# A minibinder on the exposed strand and C-terminal tail of an archaeal RNase P protein

The target is ribonuclease P protein component 1 from an unclassified Candidatus Bathyarchaeota archaeon, part of the enzyme that trims the 5' ends of precursor tRNAs. The structures and outcomes here are all computed, resting on a model's judgement of the interface; nothing has been measured.

Target sequence: MTPVTAENINRHELIGLNARVSGGNNKSQKKIKGSIVAETRNTLTLSNGKKEKTVSKGEASFIFNLGGTLVEVKGKTLIGRPEDRVKKKSKRDW

The binder is a minibinder of 91 residues.

Starting design: QLPFYADLKSERRQRGFQRFLDRRRNPDNPNAADLELTLLGHEARAVVRWDADRGAFRFTATDAGDVDFSQPVVVVLEDDNGNLFFLPLRQ

Modelled complex:
Amino acid sequence: MTPVTAENINRHELIGLNARVSGGNNKSQKKIKGSIVAETRNTLTLSNGKKEKTVSKGEASFIFNLGGTLVEVKGKTLIGRPEDRVKKKSKRDW
Amino acid sequence: QLPFYADLKSERRQRGFQRFLDRRRNPDNPNAADLELTLLGHEARAVVRWDADRGAFRFTATDAGDVDFSQPVVVVLEDDNGNLFFLPLRQ
């Protein structure tokens, strides 16, 4: 199993990762944080242990805490069914 | 406004990011680009240029003054073609 990093998070399983909403069109969502407990093509569900909140990937940015490294991505980069995203090859045109 | 830097460690990555910046050149300073980014939840506009002395891209941002760099930070940017750029930022 490949460890999650900034370079593979867009093609890595997200369930169980610690994340928070860092931006987006809905400012009230910036308080949402927790572990990811569910993912669809267009949404992530975060749980703080008491409540679950579902956030649209395309309308938000997320900060993932990957072992003490903070990785901020726009959620549009995470659009896709989990099974399709995990099978992607890395892009190297940069 | 303190500058921050992205050292991409690789000439290939440096050239790729430079091509991204070339589409955003500042007409008043042809060696720099204007870039909008979200930095740990803060929307910022940065002037970005290559800093040969440091071997890194230098970012000077107007709205990033209170960003906490005490932890390692990577910001991921995407161009119009879906290419991703991974920017490990430090001050």

The starting design grips two neighbouring areas. Binder strand 5 runs beside the target strand holding T69 to V73: V74 and V76 share backbone hydrogen bonds with it, while L40 rests against target I63 and L70. Q71 and P72, in the loop before strand 5, cover the start of that target strand. The second area is the target's tail, where W94 meets binder L8, R13, F85 and F86. F86 also touches target A6 and E7, and R13 pairs its charge with E7.

Each round compares a mutation with the working design, the best version so far, and a mutation is carried forward only if predicted binding improves.

## Round 1: T38R

T38R, on binder strand 2, leaves predicted binding essentially unchanged, so T38 stays. In the working design T38 only grazes target E72. Arginine forms a salt bridge with that glutamate, as opposite charges should. Meanwhile backbone hydrogen bonds from L40 and V74 to E72, and from G41 to target K30, disappear. The new charge pair may simply be offset by those losses.

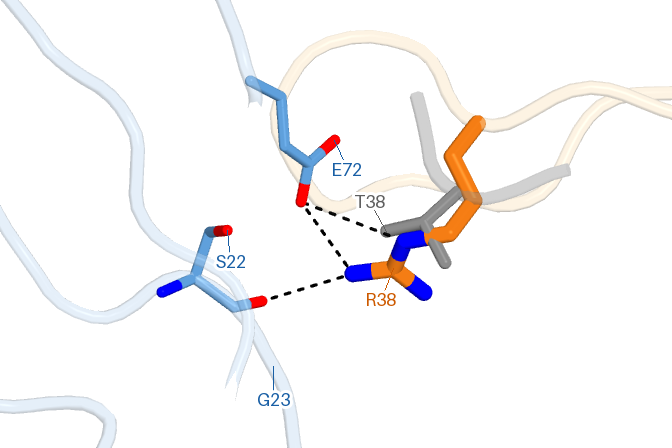
T38R beside target S22, G23 and E72, with the old side chain in gray, the new one in orange and the target's residues in blue. Each close-up shows one of several predicted models, with close polar atoms joined by dashes; the text counts only contacts that most of the models share.

## Round 2: L40A/G55D

This round joins L40A, in a loop facing the target, with G55D on strand 4. Predicted binding is weaker, and neither mutation is kept. L40 packs against target I63 and L70; alanine keeps the backbone hydrogen bond to E72 but loses both of those contacts. Position 55 has no steady target contact before or after. The small alanine probably leaves the greasy patch poorly covered, though the pair is never separated.

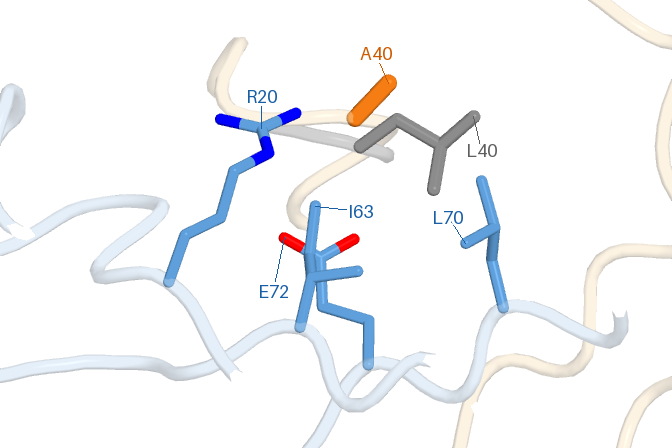
L40A beside target R20, I63, L70 and E72.

## Round 3: V74I

V74I changes the middle of the binder's pairing strand, and predicted binding is stronger. I74 joins the working design. Valine already touches target A6 and shares backbone hydrogen bonds with L70 and E72. Isoleucine keeps all of that and adds contact with T69. The likely reason is size: one more carbon fills a little more space without disturbing the strand.

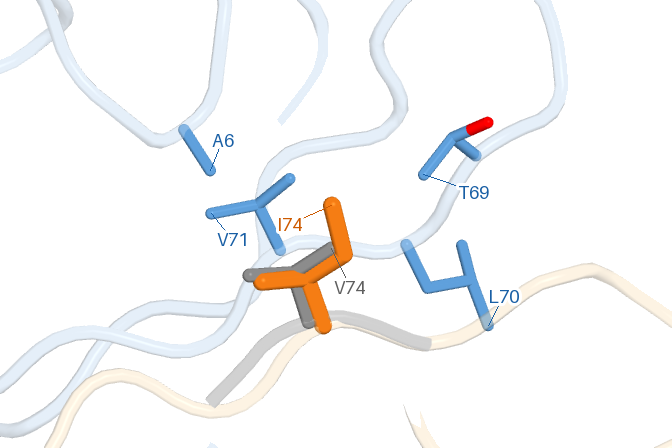
V74I beside target A6, T69, L70 and V71.

## Round 4: I74L

With I74L, predicted binding is much weaker, and I74 remains. Leucine still touches target A6 but trades T69 for V71, and its backbone hydrogen bond to E72 is gone. Nearby, V76 also loses its backbone bond to E72 and its packing on V73. Leucine is as large and as greasy as isoleucine, so the difference probably lies in shape, with the strand pairing suffering for it.

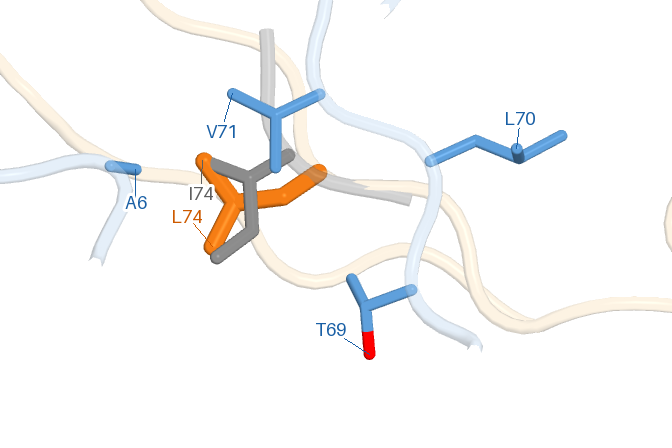
I74L beside target A6, T69, L70 and V71.

## Round 5: R13M/T62E

R13M on helix 1 comes with T62E in a distant loop. There is no real change in predicted binding, and the working design keeps R13 and T62. R13 forms a salt bridge with target E7 and lies against W94. Methionine gives up the charge pair but still covers W94, while L8 and F86 lose their contact with that tryptophan. Position 62 touches nothing on the target. Methionine's greasy, flexible chain may make up for the missing charge, but T62E could also be hiding a cost.

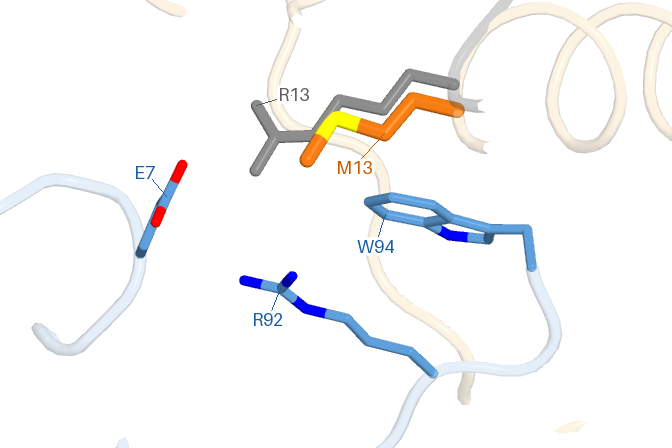
R13M beside target E7, R92 and W94.

## Round 6: L40R

L40R puts a long, charged side chain where the loop leucine sits, and predicted binding is weaker. L40 stays. Arginine still touches target L70 and keeps the backbone bond to E72, but it loses I63 and comes near R20, another positive charge. E78 picks up a hydrogen bond to T77, while L8 and F86 drop their contacts with W94. A charge probably suits this greasy patch less well than leucine does.

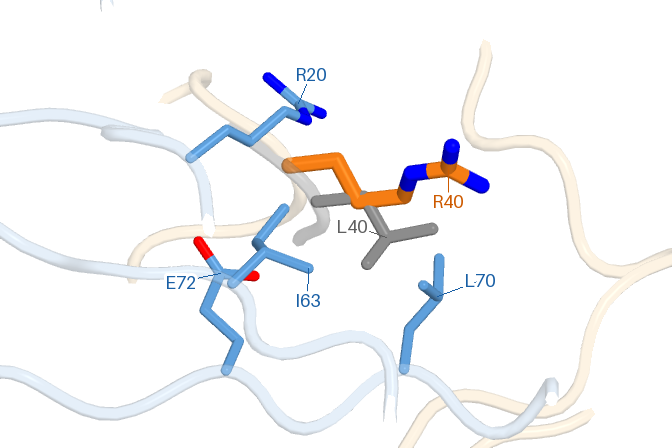
L40R beside target R20, I63, L70 and E72.

## Round 7: G41T/Q71T

Two loop positions become threonine here, G41T and Q71T, and predicted binding is much weaker. Both original residues stay. G41 offers backbone hydrogen bonds to target K30 and E72; T41 keeps only the one to K30. The side chain of Q71 bonds to the backbone of G68, and T71 loses that bond while still touching L70. Shorter threonine may not reach G68, but the drop cannot be assigned to either mutation.

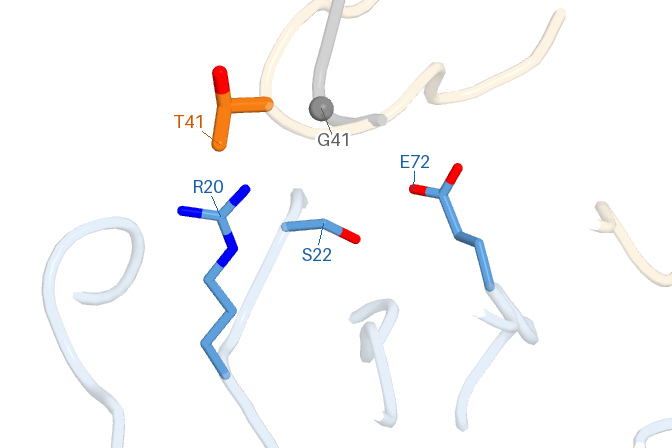
G41T beside target R20, S22 and E72.

## Round 8: I74W/F86W

I74W and F86W place two tryptophans at the interface. Predicted binding is much weaker, so I74 and F86 are retained. W74 swaps T69 for V71 yet keeps its backbone bonds to L70 and E72. W86 holds on to target A6, E7 and W94 and adds a side-chain hydrogen bond to the backbone of A6. The contact list looks healthy, so it does not explain the fall; crowding by two bulky rings is a plausible guess.

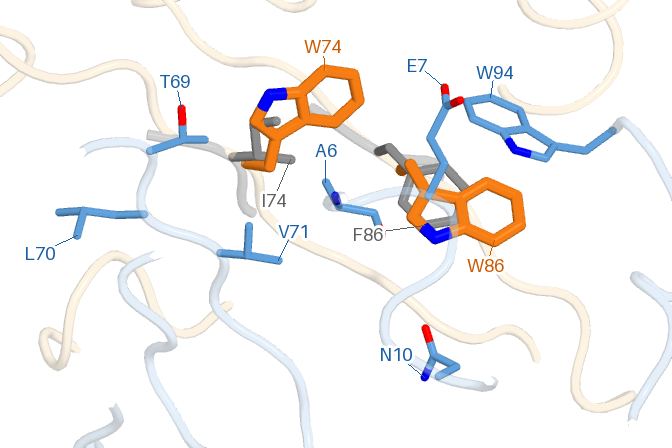
I74W and F86W beside target A6, E7, N10, T69, L70, V71 and W94.

## Round 9: R13E/Q71T

R13E reverses a charge on helix 1, and Q71T shortens the loop side chain once more. The result is much weaker predicted binding, and the working design is unchanged. E13 still touches W94 but can no longer pair with target E7, since both are now negative. T71 again loses the hydrogen bond to G68. Repulsion at E7 probably contributes, but the share belonging to each mutation is unknown.

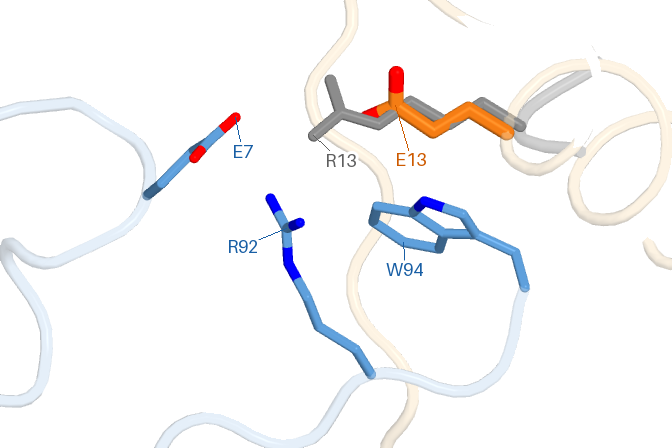
R13E beside target E7, R92 and W94.

## Round 10: L84I

L84I makes a subtle swap on strand 6, and predicted binding is weaker. L84 is kept. The leucine only skims target N10, T77, R92 and W94. Isoleucine actually gains a backbone hydrogen bond to W94, so the listed contacts do not account for the loss.

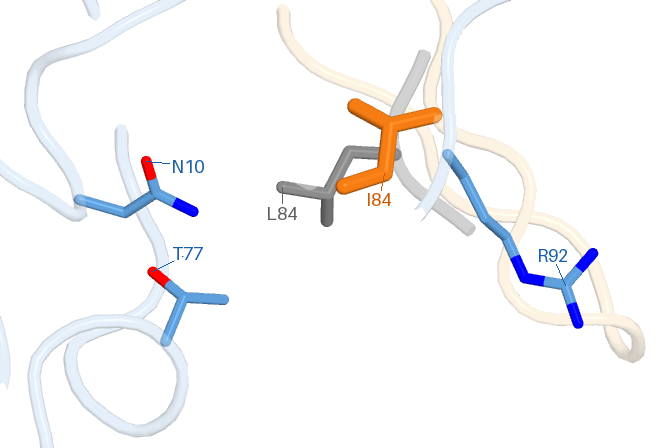
L84I beside target N10, T77 and R92.

## Round 11: L8V/L40R

L8V trims the residue that leans on the target's tail, and L40R returns alongside it. Predicted binding is weaker, and both leucines stay. V8 hardly reaches W94, though F17 now touches it. R40 again keeps L70 and loses I63, and G41 gives up its backbone bond to E72. Arginine at 40 was already unfavorable alone, so this round says little about valine at 8.

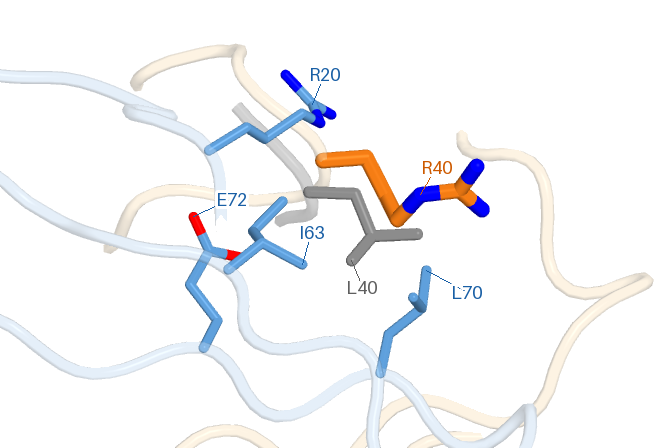
L40R, from the pair L8V/L40R, beside target R20, I63, L70 and E72.

## Round 12: L39R/F86I

L39R on strand 2 is paired with F86I on strand 6, and predicted binding is much weaker. Neither is adopted. R39 gains a backbone hydrogen bond to target E72, but L40 and G41 lose theirs. I86 keeps A6 and E7 while dropping W94. The disturbed backbone bonding around E72 may matter most, but the two mutations are not tested apart.

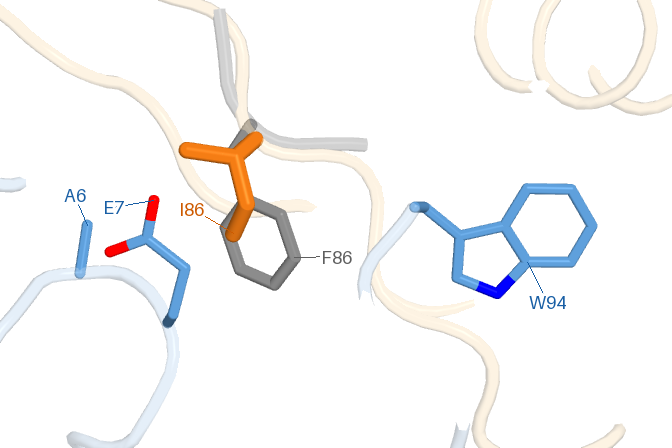
F86I beside target A6, E7 and W94.

## Round 13: F86L

F86L replaces the aromatic ring with a smaller greasy side chain. Predicted binding is about level with the working design, which keeps F86. Leucine still covers target A6 and E7 but no longer touches W94. That contact therefore seems dispensable here, perhaps because other binder residues also cover the tryptophan.

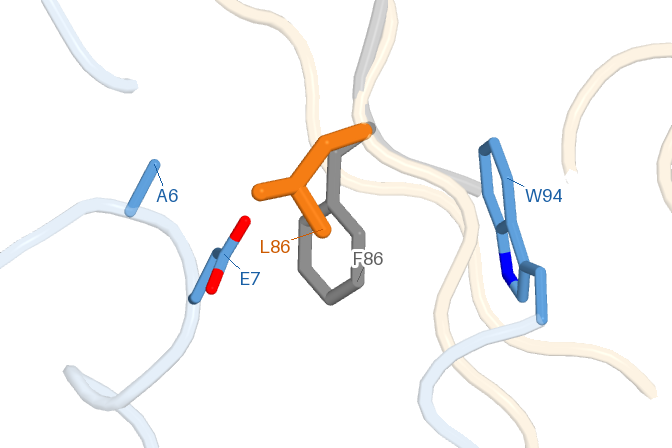
F86L beside target A6, E7 and W94.

## Round 14: F86W

F86W goes the other way, to a larger ring, and predicted binding is weaker. F86 stays in place. W86 gains a side-chain hydrogen bond to the backbone of target A6 and keeps A6 and E7, but loses W94. Elsewhere, E78 forms a salt bridge with K76. Since leucine loses W94 at no clear cost, the extra bulk of tryptophan is the likelier problem.

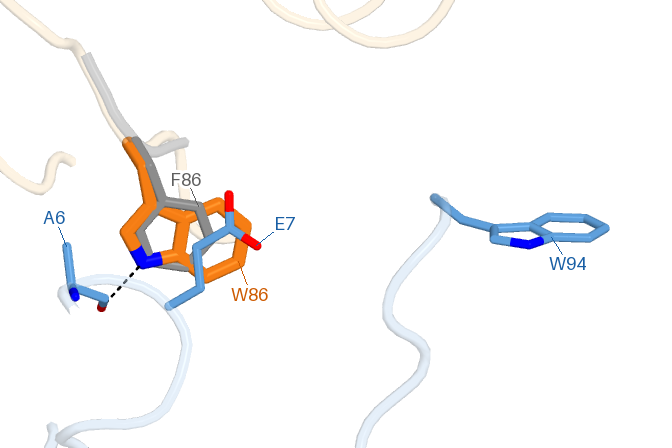
F86W beside target A6, E7 and W94.

## Round 15: L8A

L8A cuts the loop leucine back to a single carbon, and predicted binding is weaker. L8 remains. The leucine rests on target W94, whereas alanine has no steady contact with the target at all. The simplest reading is that the greasy side chain helps cover the exposed tryptophan.

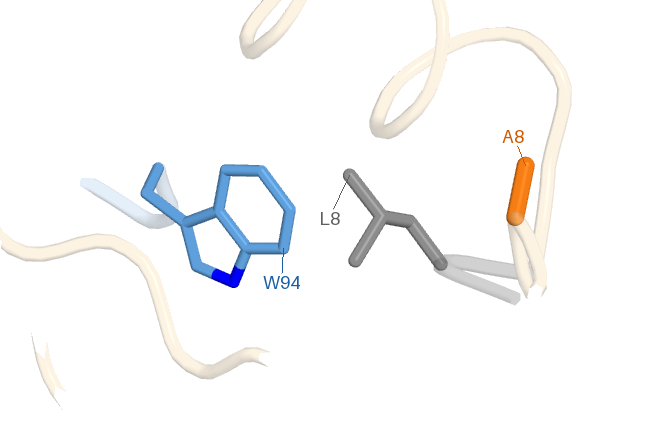
L8A beside target W94.

## Round 16: P3T/N81K

P3T on strand 1 and N81K in a loop are tested together, and predicted binding is stronger. T3 and K81 both enter the working design, beside I74. None of these residues, old or new, makes steady contact with the target, so the interface offers no explanation. An indirect effect is possible, and nothing shows which mutation matters.

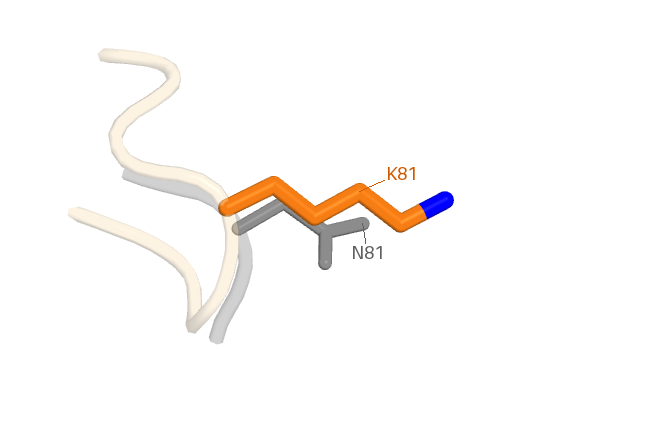
N81K, with no target residue close enough to be drawn.

## Round 17: Q71E

Q71E changes the loop side chain's amide to an acid of similar size, and predicted binding is weaker. Q71 stays. E71 still touches target L70 but loses the hydrogen bond to the backbone of G68. New contacts appear elsewhere, including a salt bridge between E43 and K27, yet they do not make up the difference. The lost bond is the likeliest cause.

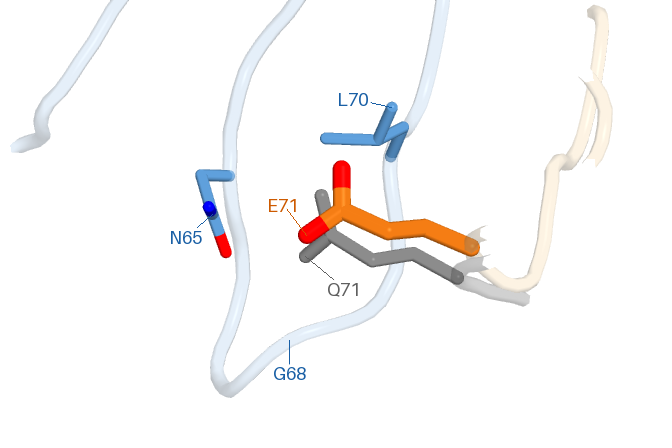
Q71E beside target N65, G68 and L70.

## Round 18: R12W/G82E

R12W on helix 1 joins G82E on strand 6, and predicted binding is weaker. R12 and G82 stay. In the working design, R12 sits near the like charge of target R92 but also bonds through its side chain to the backbone of D93. W12 gives up that bond for contact with W94. E82 exchanges a backbone hydrogen bond to K91 for a salt bridge with it. Added aromatic surface and a new charge pair evidently do not offset what is lost, though the two effects are tangled.

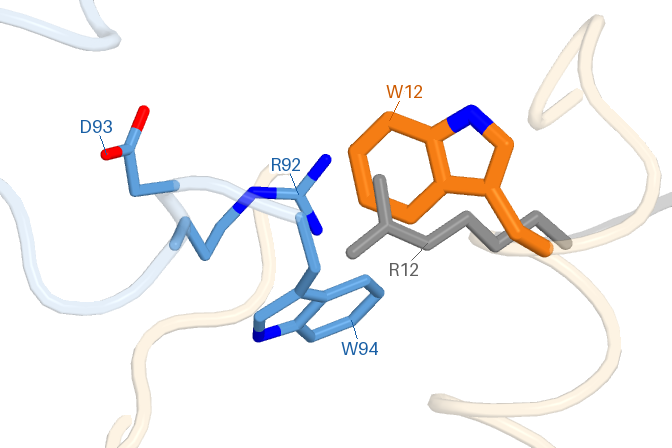
R12W beside target R92, D93 and W94.

## The final design

The best design overall is the one from round 16, carrying V74I, P3T and N81K. Its predicted binding is stronger than that of the starting design, and its modelled interface is confident.

Final design: QLTFYADLKSERRQRGFQRFLDRRRNPDNPNAADLELTLLGHEARAVVRWDADRGAFRFTATDAGDVDFSQPVIVVLEDDKGNLFFLPLRQ

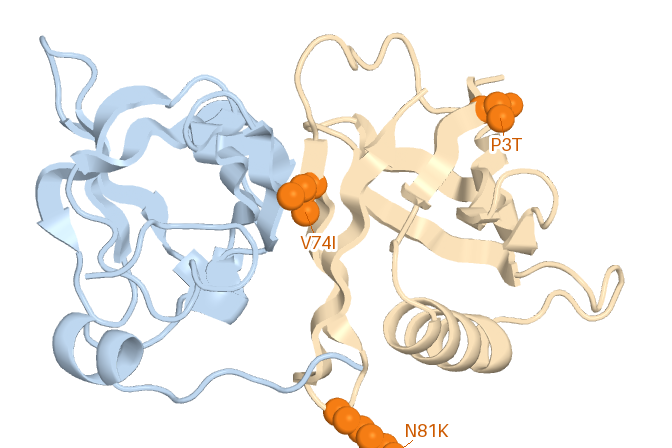
The whole final complex, with the target in pale blue, the binder in pale orange and the side chains that differ from the start as orange spheres.

## What this target wants from a binder

The predictions favor a binder strand that pairs cleanly with target L70 and E72. At its centre, position 74 wants isoleucine: valine is somewhat weaker and leucine much weaker, while tryptophan fails in a pair. Position 40 wants leucine against I63 and L70; arginine is weaker alone, and alanine is weaker in company. Position 71 wants glutamine, whose side chain reaches the backbone of G68. Glutamate is weaker there, and threonine appears only in pairs that do much worse. G41 is best left alone, though its one test also changed Q71.

Around target W94, the predictions favor leucine at 8 over alanine. Position 86 accepts phenylalanine or leucine but not the bulk of tryptophan; isoleucine remains unclear. Position 13 seems to tolerate methionine, so its salt bridge with E7 may not be essential, but a negative charge facing E7 looks risky. L84 is worth keeping even though its contacts do not show why.

The broader caution is that a new hydrogen bond or salt bridge is not a gain in itself. Several mutations here add one and still show weaker predicted binding, often as a greasy contact or backbone bond is lost. The benefit of P3T/N81K, away from the interface, is the least understood result and the one most worth splitting into single mutations.